The binder covered a patch of general stress protein CsbD where two loops and their flanking helices presented hydrophobic side chains among charged ones. It was an antibody Fv, made of heavy-chain and light-chain variable domains.

Target sequence: MENNKLTLHAPWEEVKEKIKERVIGLTDEDLAYEEGHEDALLDRLARKMNRSTEEVKQFIESISFNKDIAS

Starting binder: VH: QVQLQQSGPRLVRPSQTLSLTCAISGDSVTNSDVIWSWIRQSPSRGLEWLGRTHYSSKWLNDYAVSVKSRITVNPDTSRNQFTLQLNSVTPEDTALYYCARVRFDKDDPMAQHIDYWGQGTLVTVSS VL: QSALTQPASVSGSPGQSITISCTGTSSDSSKNMMVNWYQQHPDKAPKVLLYENSKRASGVSSRFSGSKSGNTASLTISGLQAEDQADYHCSSVDFILGLVFGGGTKLTVL

The predicted pose of the binder on its target:
Amino acid sequence: MENNKLTLHAPWEEVKEKIKERVIGLTDEDLAYEEGHEDALLDRLARKMNRSTEEVKQFIESISFNKDIAS
Amino acid sequence: QVQLQQSGPRLVRPSQTLSLTCAISGDSVTNSDVIWSWIRQSPSRGLEWLGRTHYSSKWLNDYAVSVKSRITVNPDTSRNQFTLQLNSVTPEDTALYYCARVRFDKDDPMAQHIDYWGQGTLVTVSS
Amino acid sequence: QSALTQPASVSGSPGQSITISCTGTSSDSSKNMMVNWYQQHPDKAPKVLLYENSKRASGVSSRFSGSKSGNTASLTISGLQAEDQADYHCSSVDFILGLVFGGGTKLTVL
Repeated sequence: MENNKLTLHAPWEEVKEKIKERVIGLTDEDLAYEEGHEDALLDRLARKMNRSTEEVKQFIESISFNKDIAS
Repeated sequence: QVQLQQSGPRLVRPSQTLSLTCAISGDSVTNSDVIWSWIRQSPSRGLEWLGRTHYSSKWLNDYAVSVKSRITVNPDTSRNQFTLQLNSVTPEDTALYYCARVRFDKDDPMAQHIDYWGQGTLVTVSS
Repeated sequence: QSALTQPASVSGSPGQSITISCTGTSSDSSKNMMVNWYQQHPDKAPKVLLYENSKRASGVSSRFSGSKSGNTASLTISGLQAEDQADYHCSSVDFILGLVFGGGTKLTVL
């Protein structure tokens, strides 16, 4: 888990809003993220989304490439 | 009792825009405990989810990949309704269209089900 | 190909029990999916029978029951009646694909 860093291509606040569009019912508490606490975020979302932490990580990183958030 | 009443034209020509309206009674389109969706049904594809709108502090929309480039779902709070617009239709868009209310479990968002369906609108796309 | 697989048709006689299966694929982590069942009579909108695998919707007879084992959900109708003749659809949520539906099962009561 120590090497499970998120590589984001947009600010977290923008990425968070895209996640909320795709996954209904996630709360701000579910999406709480602080530097150094990536494992806690990924574990929480993996349980709620019924996916592995690696699948969730890839999903979040993929969403972060979407330039429509940047405006 | 919640009721979903659909309206809109039943014949649309190829390349035009299909527009349908779902009027809500017994609930509010801004009810944050539910999701407002469009679904269609055809003999070849069965039931097919198209897209949704959901209010949670702001409007959150999502669409099926197969129609994402052509679809818009819009809420209308003043009339307590939501609409479907599907652009550039072809005969493959001929189907029975339903609006639907979807409930979800706050503790398990993947636990969603449709608890109310509109009456259905058969839309034919033909020259 | 639908993400949820149902038999195309099932038949039974009045008073019998029948079971309709709904099998997920590996694409949606089927062991943890929550399956819903809808009944659709001809020329009518579907209506919910069961949700969250086994919970009955309000007003639905206890003759309808649901279960899930692994990646397969089952709808069981006991004491089959003529009015049970309809199409039956299973459905679940995939966070990438949205709402997904099985291909539907036509139940004939003989």

Every structure and change in binding described here was predicted, not measured. Numbering runs sequentially along each chain and follows no antibody scheme. A script chose the substitutions and applied each set to the running best, initially the starting binder.

## Design 1: heavy-chain Arg52Asn + light-chain Phe95Asn

Heavy-chain Arg52 had hydrogen-bonded to the backbone of target Glu21 and rested against Ile24. Light-chain Phe95 had nestled among target Val23, Met49, Arg51 and Phe59. The predicted verdict was a large loss.

No reliable bound structure emerged. A short, polar asparagine probably offered neither arginine's reach nor phenylalanine's hydrophobic surface, although the two effects could not be separated.

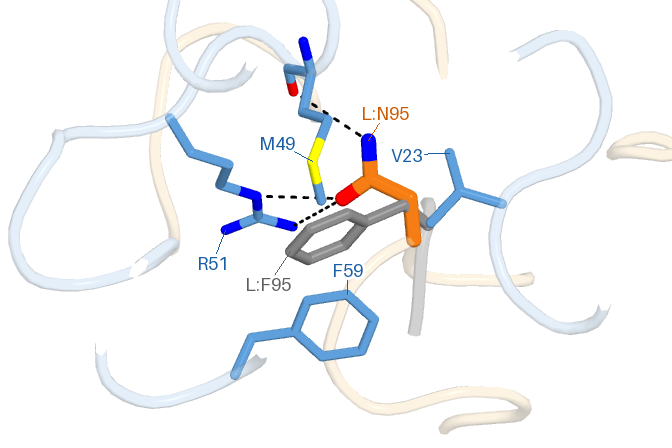
Light-chain Phe95Asn, with the old side chain gray, the new one orange, and target Val23, Met49, Arg51 and Phe59 blue. In every panel, a dashed line is a polar contact in that particular model; the discussion ignores those that don't recur across predictions.

## Design 2: heavy-chain Asp107Asn + light-chain Phe95Trp

Heavy-chain Asp107, in the CDR-H3 binding loop, had only grazed target Lys48, while light-chain Phe95 in CDR-L3 had covered the patch around target Met49. This variant kept about the same predicted affinity and was not retained.

The asparagine made no lasting contact. The tryptophan lost target Val23, kept Met49, Arg51 and Phe59, and added Glu55 and Val56. A larger ring apparently fitted without clear benefit.

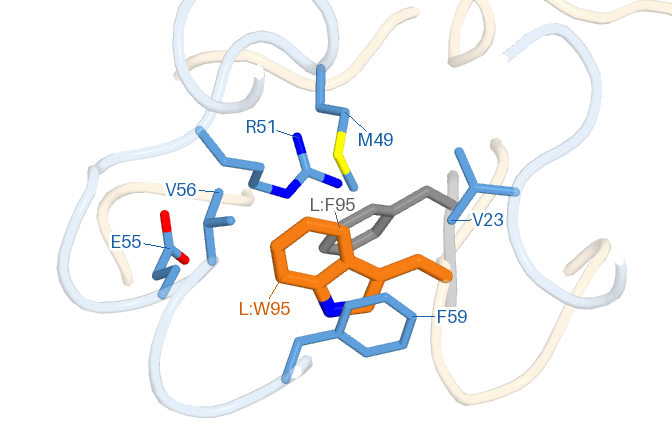
Light-chain Phe95Trp with target Val23, Met49, Arg51, Glu55, Val56 and Phe59.

## Design 3: heavy-chain Arg52Gly + Leu60Glu

In CDR-H2, heavy-chain Arg52 had held target Glu21 and Ile24, and heavy-chain Leu60 had brushed target Lys20 and Glu21. Swapped into the running best, the pair impaired predicted binding.

The binder could not be placed with confidence. Glycine removed the arginine side chain entirely, and the new glutamate may have been repelled by target Glu21.

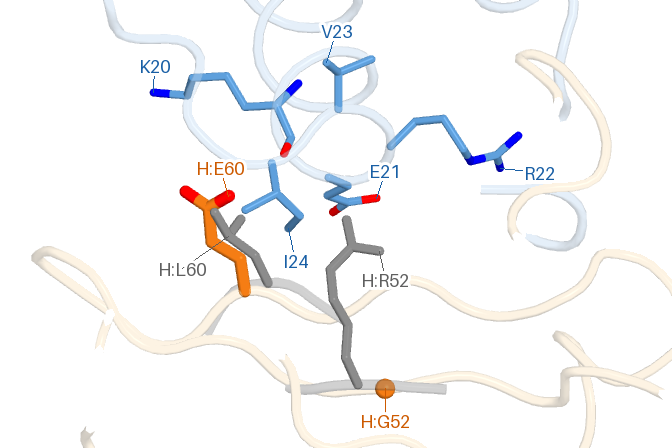
Heavy-chain Arg52Gly + Leu60Glu beside target Lys20 through Ile24.

## Design 4: light-chain Asp94Ser + Phe95Ser

Light-chain Asp94 had formed a salt bridge with target Arg51, next to the hydrophobic contacts of light-chain Phe95. The computed verdict was a loss.

The bound arrangement was uncertain. Serine has neither a charge nor much nonpolar surface, so losing either kind of interaction could have been responsible.

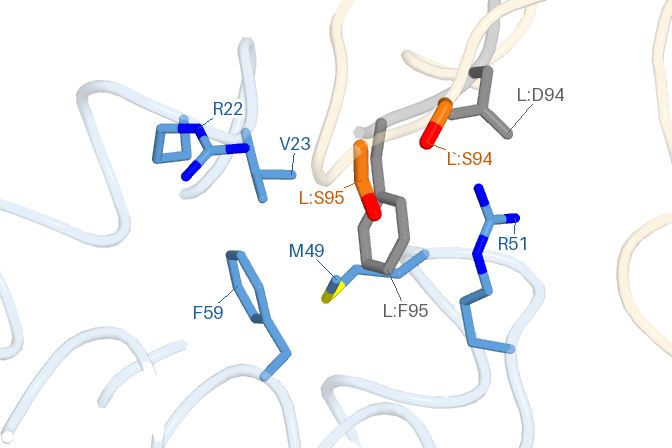
Light-chain Asp94Ser + Phe95Ser with target Arg22, Val23, Met49, Arg51 and Phe59.

## Design 5: heavy-chain Asp108Asn + light-chain Asn32Lys

Heavy-chain Asp108 had lightly touched target Lys48. Light-chain Asn32, in CDR-L1, had lain against target Asn50 and hydrogen-bonded to it. The variant gained predicted affinity and became the running best.

The new asparagine skimmed target Lys48 and Asn50, while the lysine stayed against Asn50 without the hydrogen bond. Both substitutions made the binder more positive, but the contacts did not explain the gain.

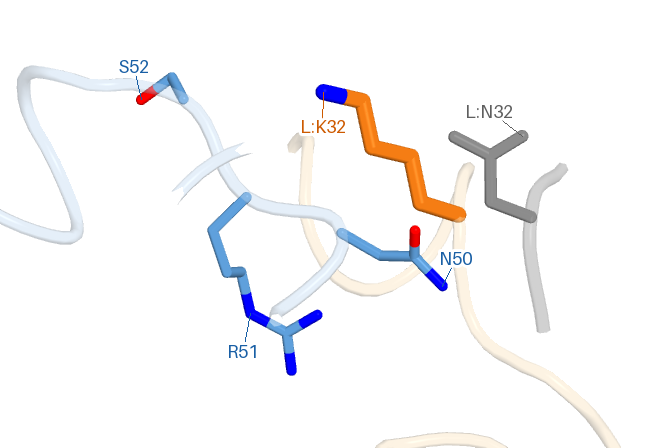
Light-chain Asn32Lys beside target Asn50, Arg51 and Ser52.

## Design 6: light-chain Met34Ile + Phe95Leu

Light-chain Met34 had made no consistent target contact, whereas light-chain Phe95 had touched target Val23, Met49, Arg51 and Phe59. Introduced together, the substitutions boosted predicted binding and were carried forward.

The isoleucine also stayed clear of the target, and the leucine kept Met49 and Phe59. Target Arg51 gained packing from heavy-chain Met110 and a hydrogen bond from the backbone of light-chain Val93. A smaller hydrophobic residue may have let these neighbours settle closer, though the isoleucine could have helped indirectly.

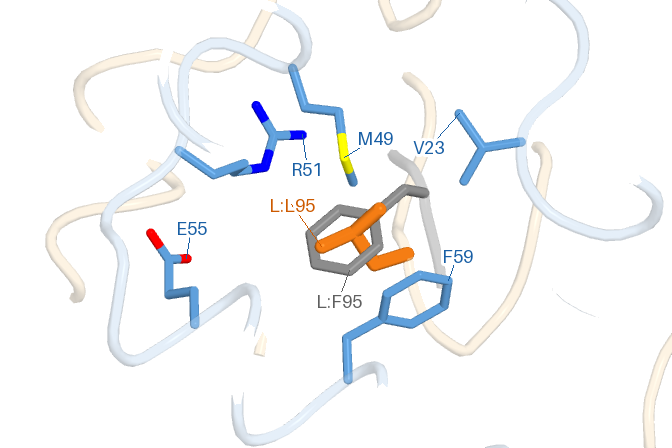
Light-chain Phe95Leu with target Val23, Met49, Arg51, Glu55 and Phe59.

## Design 7: heavy-chain Ile35Leu + light-chain Leu95Phe

Heavy-chain Ile35 in CDR-H1 had pressed on target Ile24, and light-chain Leu95 on target Met49 and Phe59. The predicted verdict was a large loss.

The new leucine still met target Ile24, which gained heavy-chain Pro109 as a partner but lost heavy-chain Leu60. The phenylalanine regained target Arg51 and bonded through its backbone to Arg22, while heavy-chain Met110 lost target Arg51. Either change in shape may have unsettled the surrounding packing.

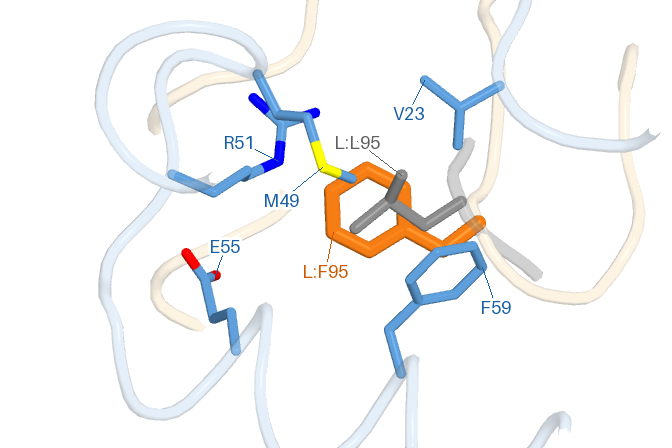
Light-chain Leu95Phe with target Val23, Met49, Arg51, Glu55 and Phe59.

## Design 8: heavy-chain Arg52Asn + light-chain Leu95Phe

In the running best, heavy-chain Arg52 bonded to the backbone of target Glu21 and Arg22 and leaned on Ile24, while light-chain Leu95 covered target Met49 and Phe59. The variant lost much of its predicted affinity.

The asparagine had no stable contact, presumably being too short. The phenylalanine sat as in design 7, and target Arg51 lost both heavy-chain Met110 and light-chain Val93, suggesting that the ring competed with those neighbours.

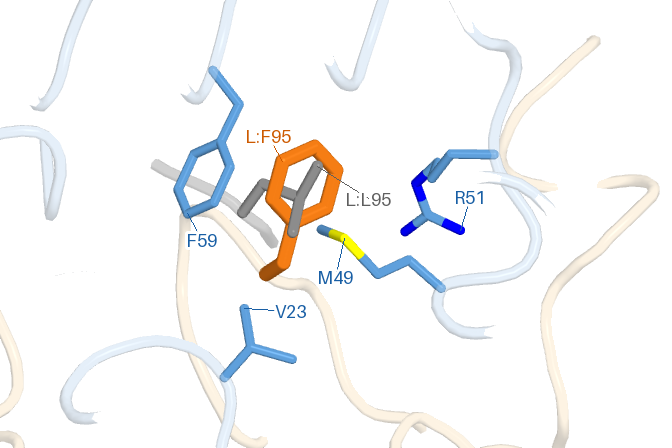
Light-chain Leu95Phe among target Val23, Met49, Arg51 and Phe59.

## Design 9: heavy-chain His54Tyr + Lys58Asn

Heavy-chain His54 had rested on target Ile24, and heavy-chain Lys58 had formed a salt bridge with target Glu17. Placed in the running best, these CDR-H2 substitutions sharply impaired modelled binding.

The tyrosine still touched target Ile24, but the salt bridge was gone. Heavy-chain Leu60 and Pro109 also lost target Ile24 and Gly25, respectively. The missing charge, the bulkier ring or both could have been to blame.

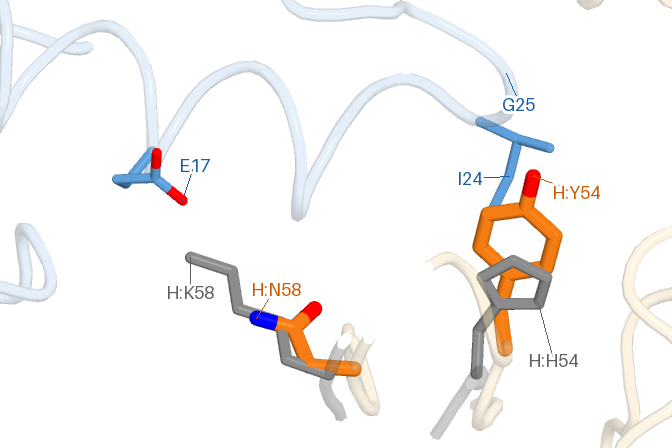
Heavy-chain His54Tyr + Lys58Asn with target Glu17, Ile24 and Gly25.

## Design 10: heavy-chain Pro109Leu + light-chain Lys32Pro

Heavy-chain Pro109 had lain against target Gly25 and Lys48, and light-chain Lys32 against target Asn50. The computed verdict was neutral, so the running best stood.

The leucine added target Val23 and Leu26 and a backbone-to-backbone hydrogen bond with Lys48. Unlike proline, leucine has a backbone NH to donate. The new proline left the target, although light-chain Lys31 took up target Asn50 and Arg51, and heavy-chain Lys58 approached the like-charged target Lys20. Gains and costs may have cancelled.

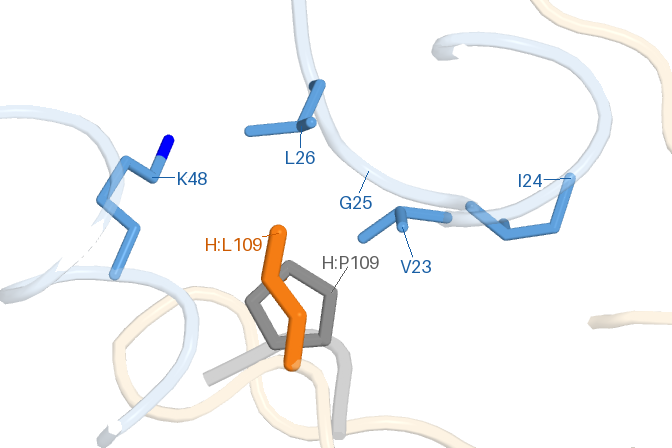
Heavy-chain Pro109Leu with target Val23 through Leu26 and Lys48.

## Design 11: light-chain Ser29Leu + Leu95Thr

Light-chain Ser29 had hydrogen-bonded to target Glu55, and light-chain Leu95 had covered target Met49 and Phe59. The variant's predicted affinity fell steeply.

The new leucine merely grazed target Arg51. The threonine kept Met49 and bonded through its backbone to Arg22, but missed Phe59. Heavy-chain Leu60 and Met110 lost packing, and light-chain Asp28 neared the similarly negative target Glu55. Threonine was plausibly too small and polar, though the serine's lost bond may also have mattered.

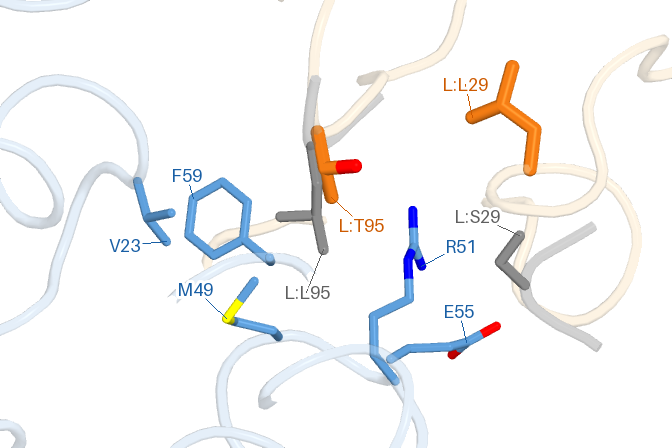
Light-chain Ser29Leu + Leu95Thr with target Val23, Met49, Arg51, Glu55 and Phe59.

## Design 12: heavy-chain Asn108Thr + Pro109Met

Heavy-chain Asn108 had skimmed target Lys48, Met49 and Asn50, while heavy-chain Pro109 had met target Gly25 and Lys48. Swapped into the running best, the pair weakened predicted binding.

The threonine made no lasting contact, and the methionine added target Leu26 without a backbone bond to Lys48. Heavy-chain Met110 lost target Met49, light-chain Val93 lost its bond to target Arg51, and heavy-chain Lys58 neared target Lys20. These disturbances probably outweighed the added packing.

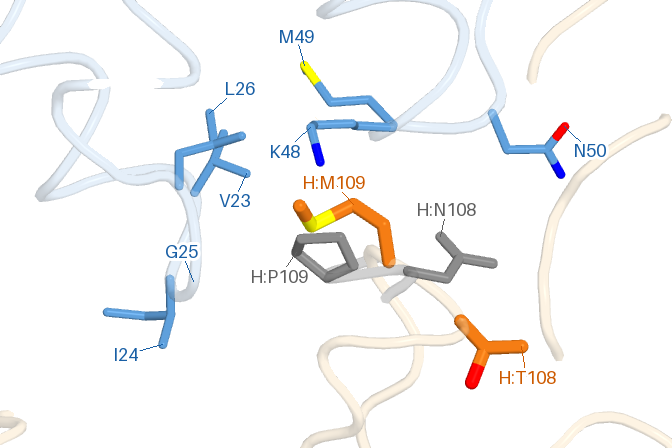
Heavy-chain Asn108Thr + Pro109Met with target Val23 through Leu26 and Lys48 through Asn50.

## Design 13: heavy-chain Pro109Val + light-chain Ile34Ser

Heavy-chain Pro109 had touched target Gly25 and Lys48, while light-chain Ile34 had no regular target partner. The predicted verdict was a gain, and both substitutions entered the running best.

The valine kept proline's contacts, added target Met49 and formed the backbone-to-backbone bond with Lys48. A compact hydrophobic residue apparently allowed that bond without disturbing its neighbours. The serine remained off the target, but an indirect contribution could not be excluded.

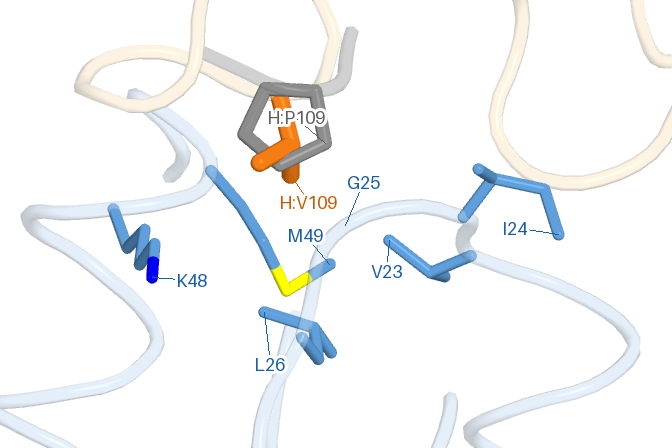
Heavy-chain Pro109Val with target Val23 through Leu26, Lys48 and Met49.

## Design 14: heavy-chain Arg52Ser + Leu60Asn

Heavy-chain Arg52 had bonded to the backbone of target Glu21 and Arg22, heavy-chain Leu60 had rested on target Glu21, and both had touched target Ile24. The variant suffered a large loss of predicted affinity.

The serine lost contact, and the asparagine only brushed target Lys20, Glu21 and Ile24. Short polar residues probably left this loop poorly held, even though heavy-chain Asp62 and Val109 picked up target Glu21 and Leu26, respectively.

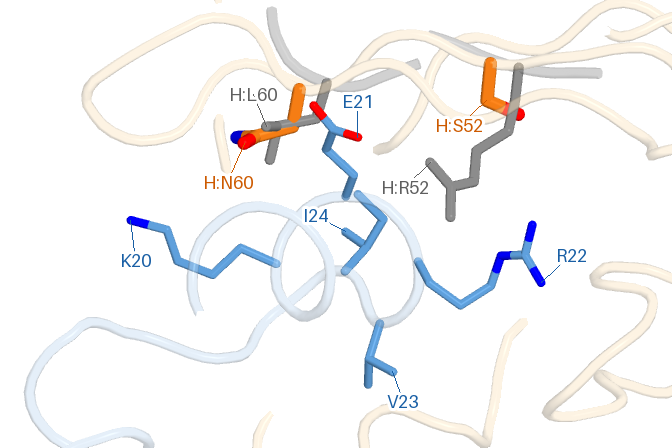
Heavy-chain Arg52Ser + Leu60Asn beside target Lys20 through Ile24.

## Design 15: heavy-chain Phe104Tyr + Asn108His

Heavy-chain Phe104 had covered target Ile24 and Gly25, and heavy-chain Asn108 had skimmed target Lys48 through Asn50. The substitutions left predicted binding essentially unaltered and were not kept.

The tyrosine preserved the ring's contacts, and the histidine lightly touched target Arg47, Lys48 and Asn50. There seemed to be room for both an added hydroxyl and a different peripheral side chain.

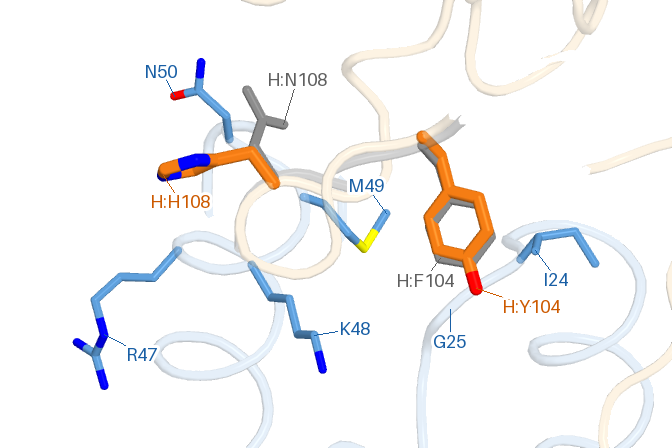
Heavy-chain Phe104Tyr + Asn108His with target Ile24, Gly25 and Arg47 through Asn50.

## Design 16: heavy-chain Val109Trp + light-chain Ser29His

Heavy-chain Val109 had fitted against target Gly25, Lys48 and Met49, while light-chain Ser29 by then only grazed target Arg51 and Glu55. The computed verdict was a large loss.

The tryptophan met target Val23 and Met49 but gave up the Lys48 bond, and heavy-chain Leu60, Phe104 and Met110 all lost packing. The histidine stayed marginal, near target Arg51, so crowding by tryptophan seemed the likelier cause.

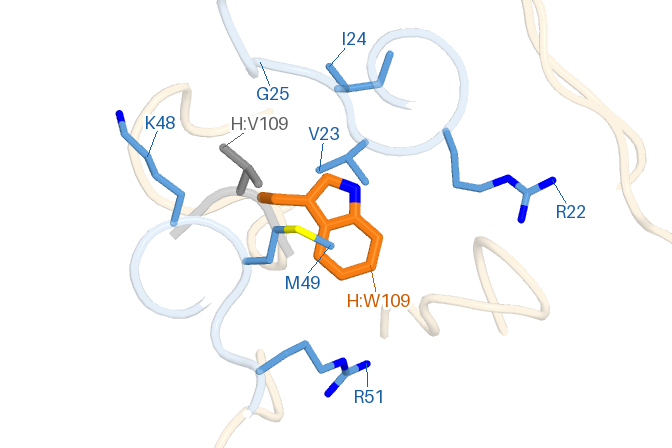
Heavy-chain Val109Trp with target Arg22 through Gly25, Lys48, Met49 and Arg51.

## Design 17: light-chain Ser29Arg + Lys32Ser

Light-chain Ser29 had brushed target Arg51 and Glu55. Light-chain Lys32 had leaned on target Asn50 and bonded to it through its own backbone. The variant roughly kept its predicted affinity and was set aside.

The arginine scarcely reached target Glu55, and the new serine bonded to the backbone of Asn50. One polar contact may have stood in for another.

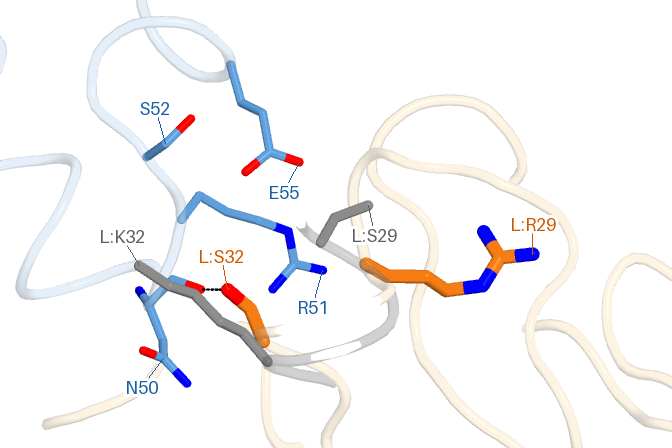
Light-chain Ser29Arg + Lys32Ser with target Asn50, Arg51, Ser52 and Glu55.

## Design 18: light-chain Lys32Asn + Ile96Met

Light-chain Lys32 had held target Asn50, and light-chain Ile96 had made glancing contact with target Arg22. Swapped into the running best, the pair hardly altered predicted binding and was not adopted.

The asparagine's backbone bonded to target Asn50 and Arg51, and that of light-chain Ser29 to target Glu55. The methionine skimmed target Arg22, Phe59 and Ser62. The lysine acquired in design 5 thus appeared dispensable in this setting.

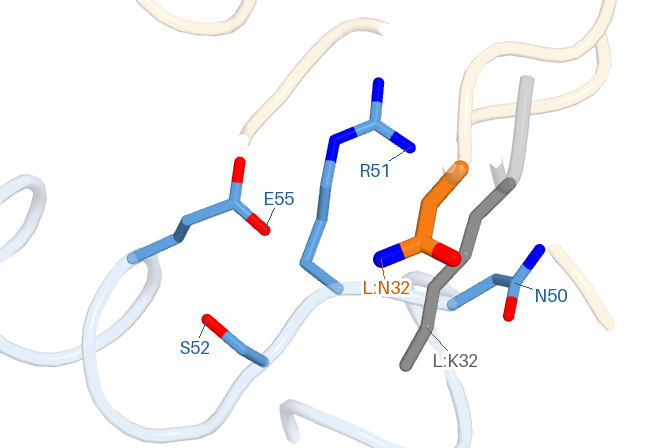
Light-chain Lys32Asn with target Asn50, Arg51, Ser52 and Glu55.

## What the predictions favored

Design 13 was the best overall, with far better predicted binding than the start. It carried heavy-chain Asp108Asn + Pro109Val and light-chain Asn32Lys + Met34Ser + Phe95Leu.

Final binder: VH: QVQLQQSGPRLVRPSQTLSLTCAISGDSVTNSDVIWSWIRQSPSRGLEWLGRTHYSSKWLNDYAVSVKSRITVNPDTSRNQFTLQLNSVTPEDTALYYCARVRFDKDNVMAQHIDYWGQGTLVTVSS VL: QSALTQPASVSGSPGQSITISCTGTSSDSSKKMSVNWYQQHPDKAPKVLLYENSKRASGVSSRFSGSKSGNTASLTISGLQAEDQADYHCSSVDLILGLVFGGGTKLTVL

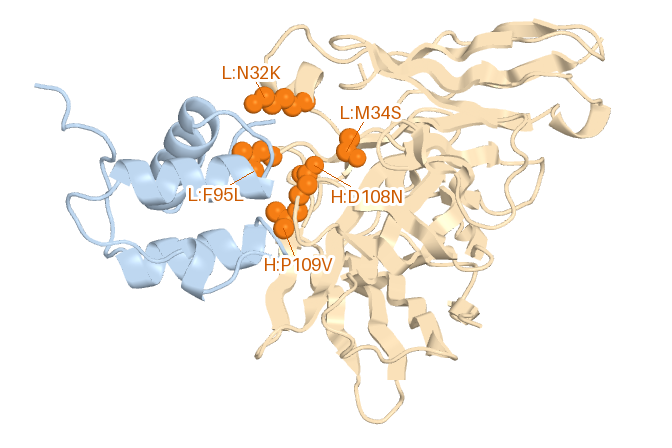
The final complex, with the target pale blue, the binder pale orange and side chains that differ from the start as orange spheres.

Because substitutions came in pairs, preferences at single positions remained inferences. Around target Ile24, the predictions favored an enclosure of heavy-chain Ile35, His54, Leu60 and an aromatic residue at 104, with heavy-chain Arg52 reaching the target backbone. Heavy-chain Lys58 and framework Asp62 supplied opposite charges for target Glu17 and Arg22.

Around target Met49, they favored hydrophobic side chains of modest size: light-chain Leu95, heavy-chain Met110 and heavy-chain Val109, whose backbone also bonded to target Lys48. Light-chain position 32 accepted varied residues.

The changes to avoid, by these predictions, were shortening heavy-chain Arg52, putting a small polar residue at light-chain 95 or restoring phenylalanine there, and crowding heavy-chain 109 with tryptophan. Extra contacts from one side chain seemed to be worth little when its neighbours lost theirs.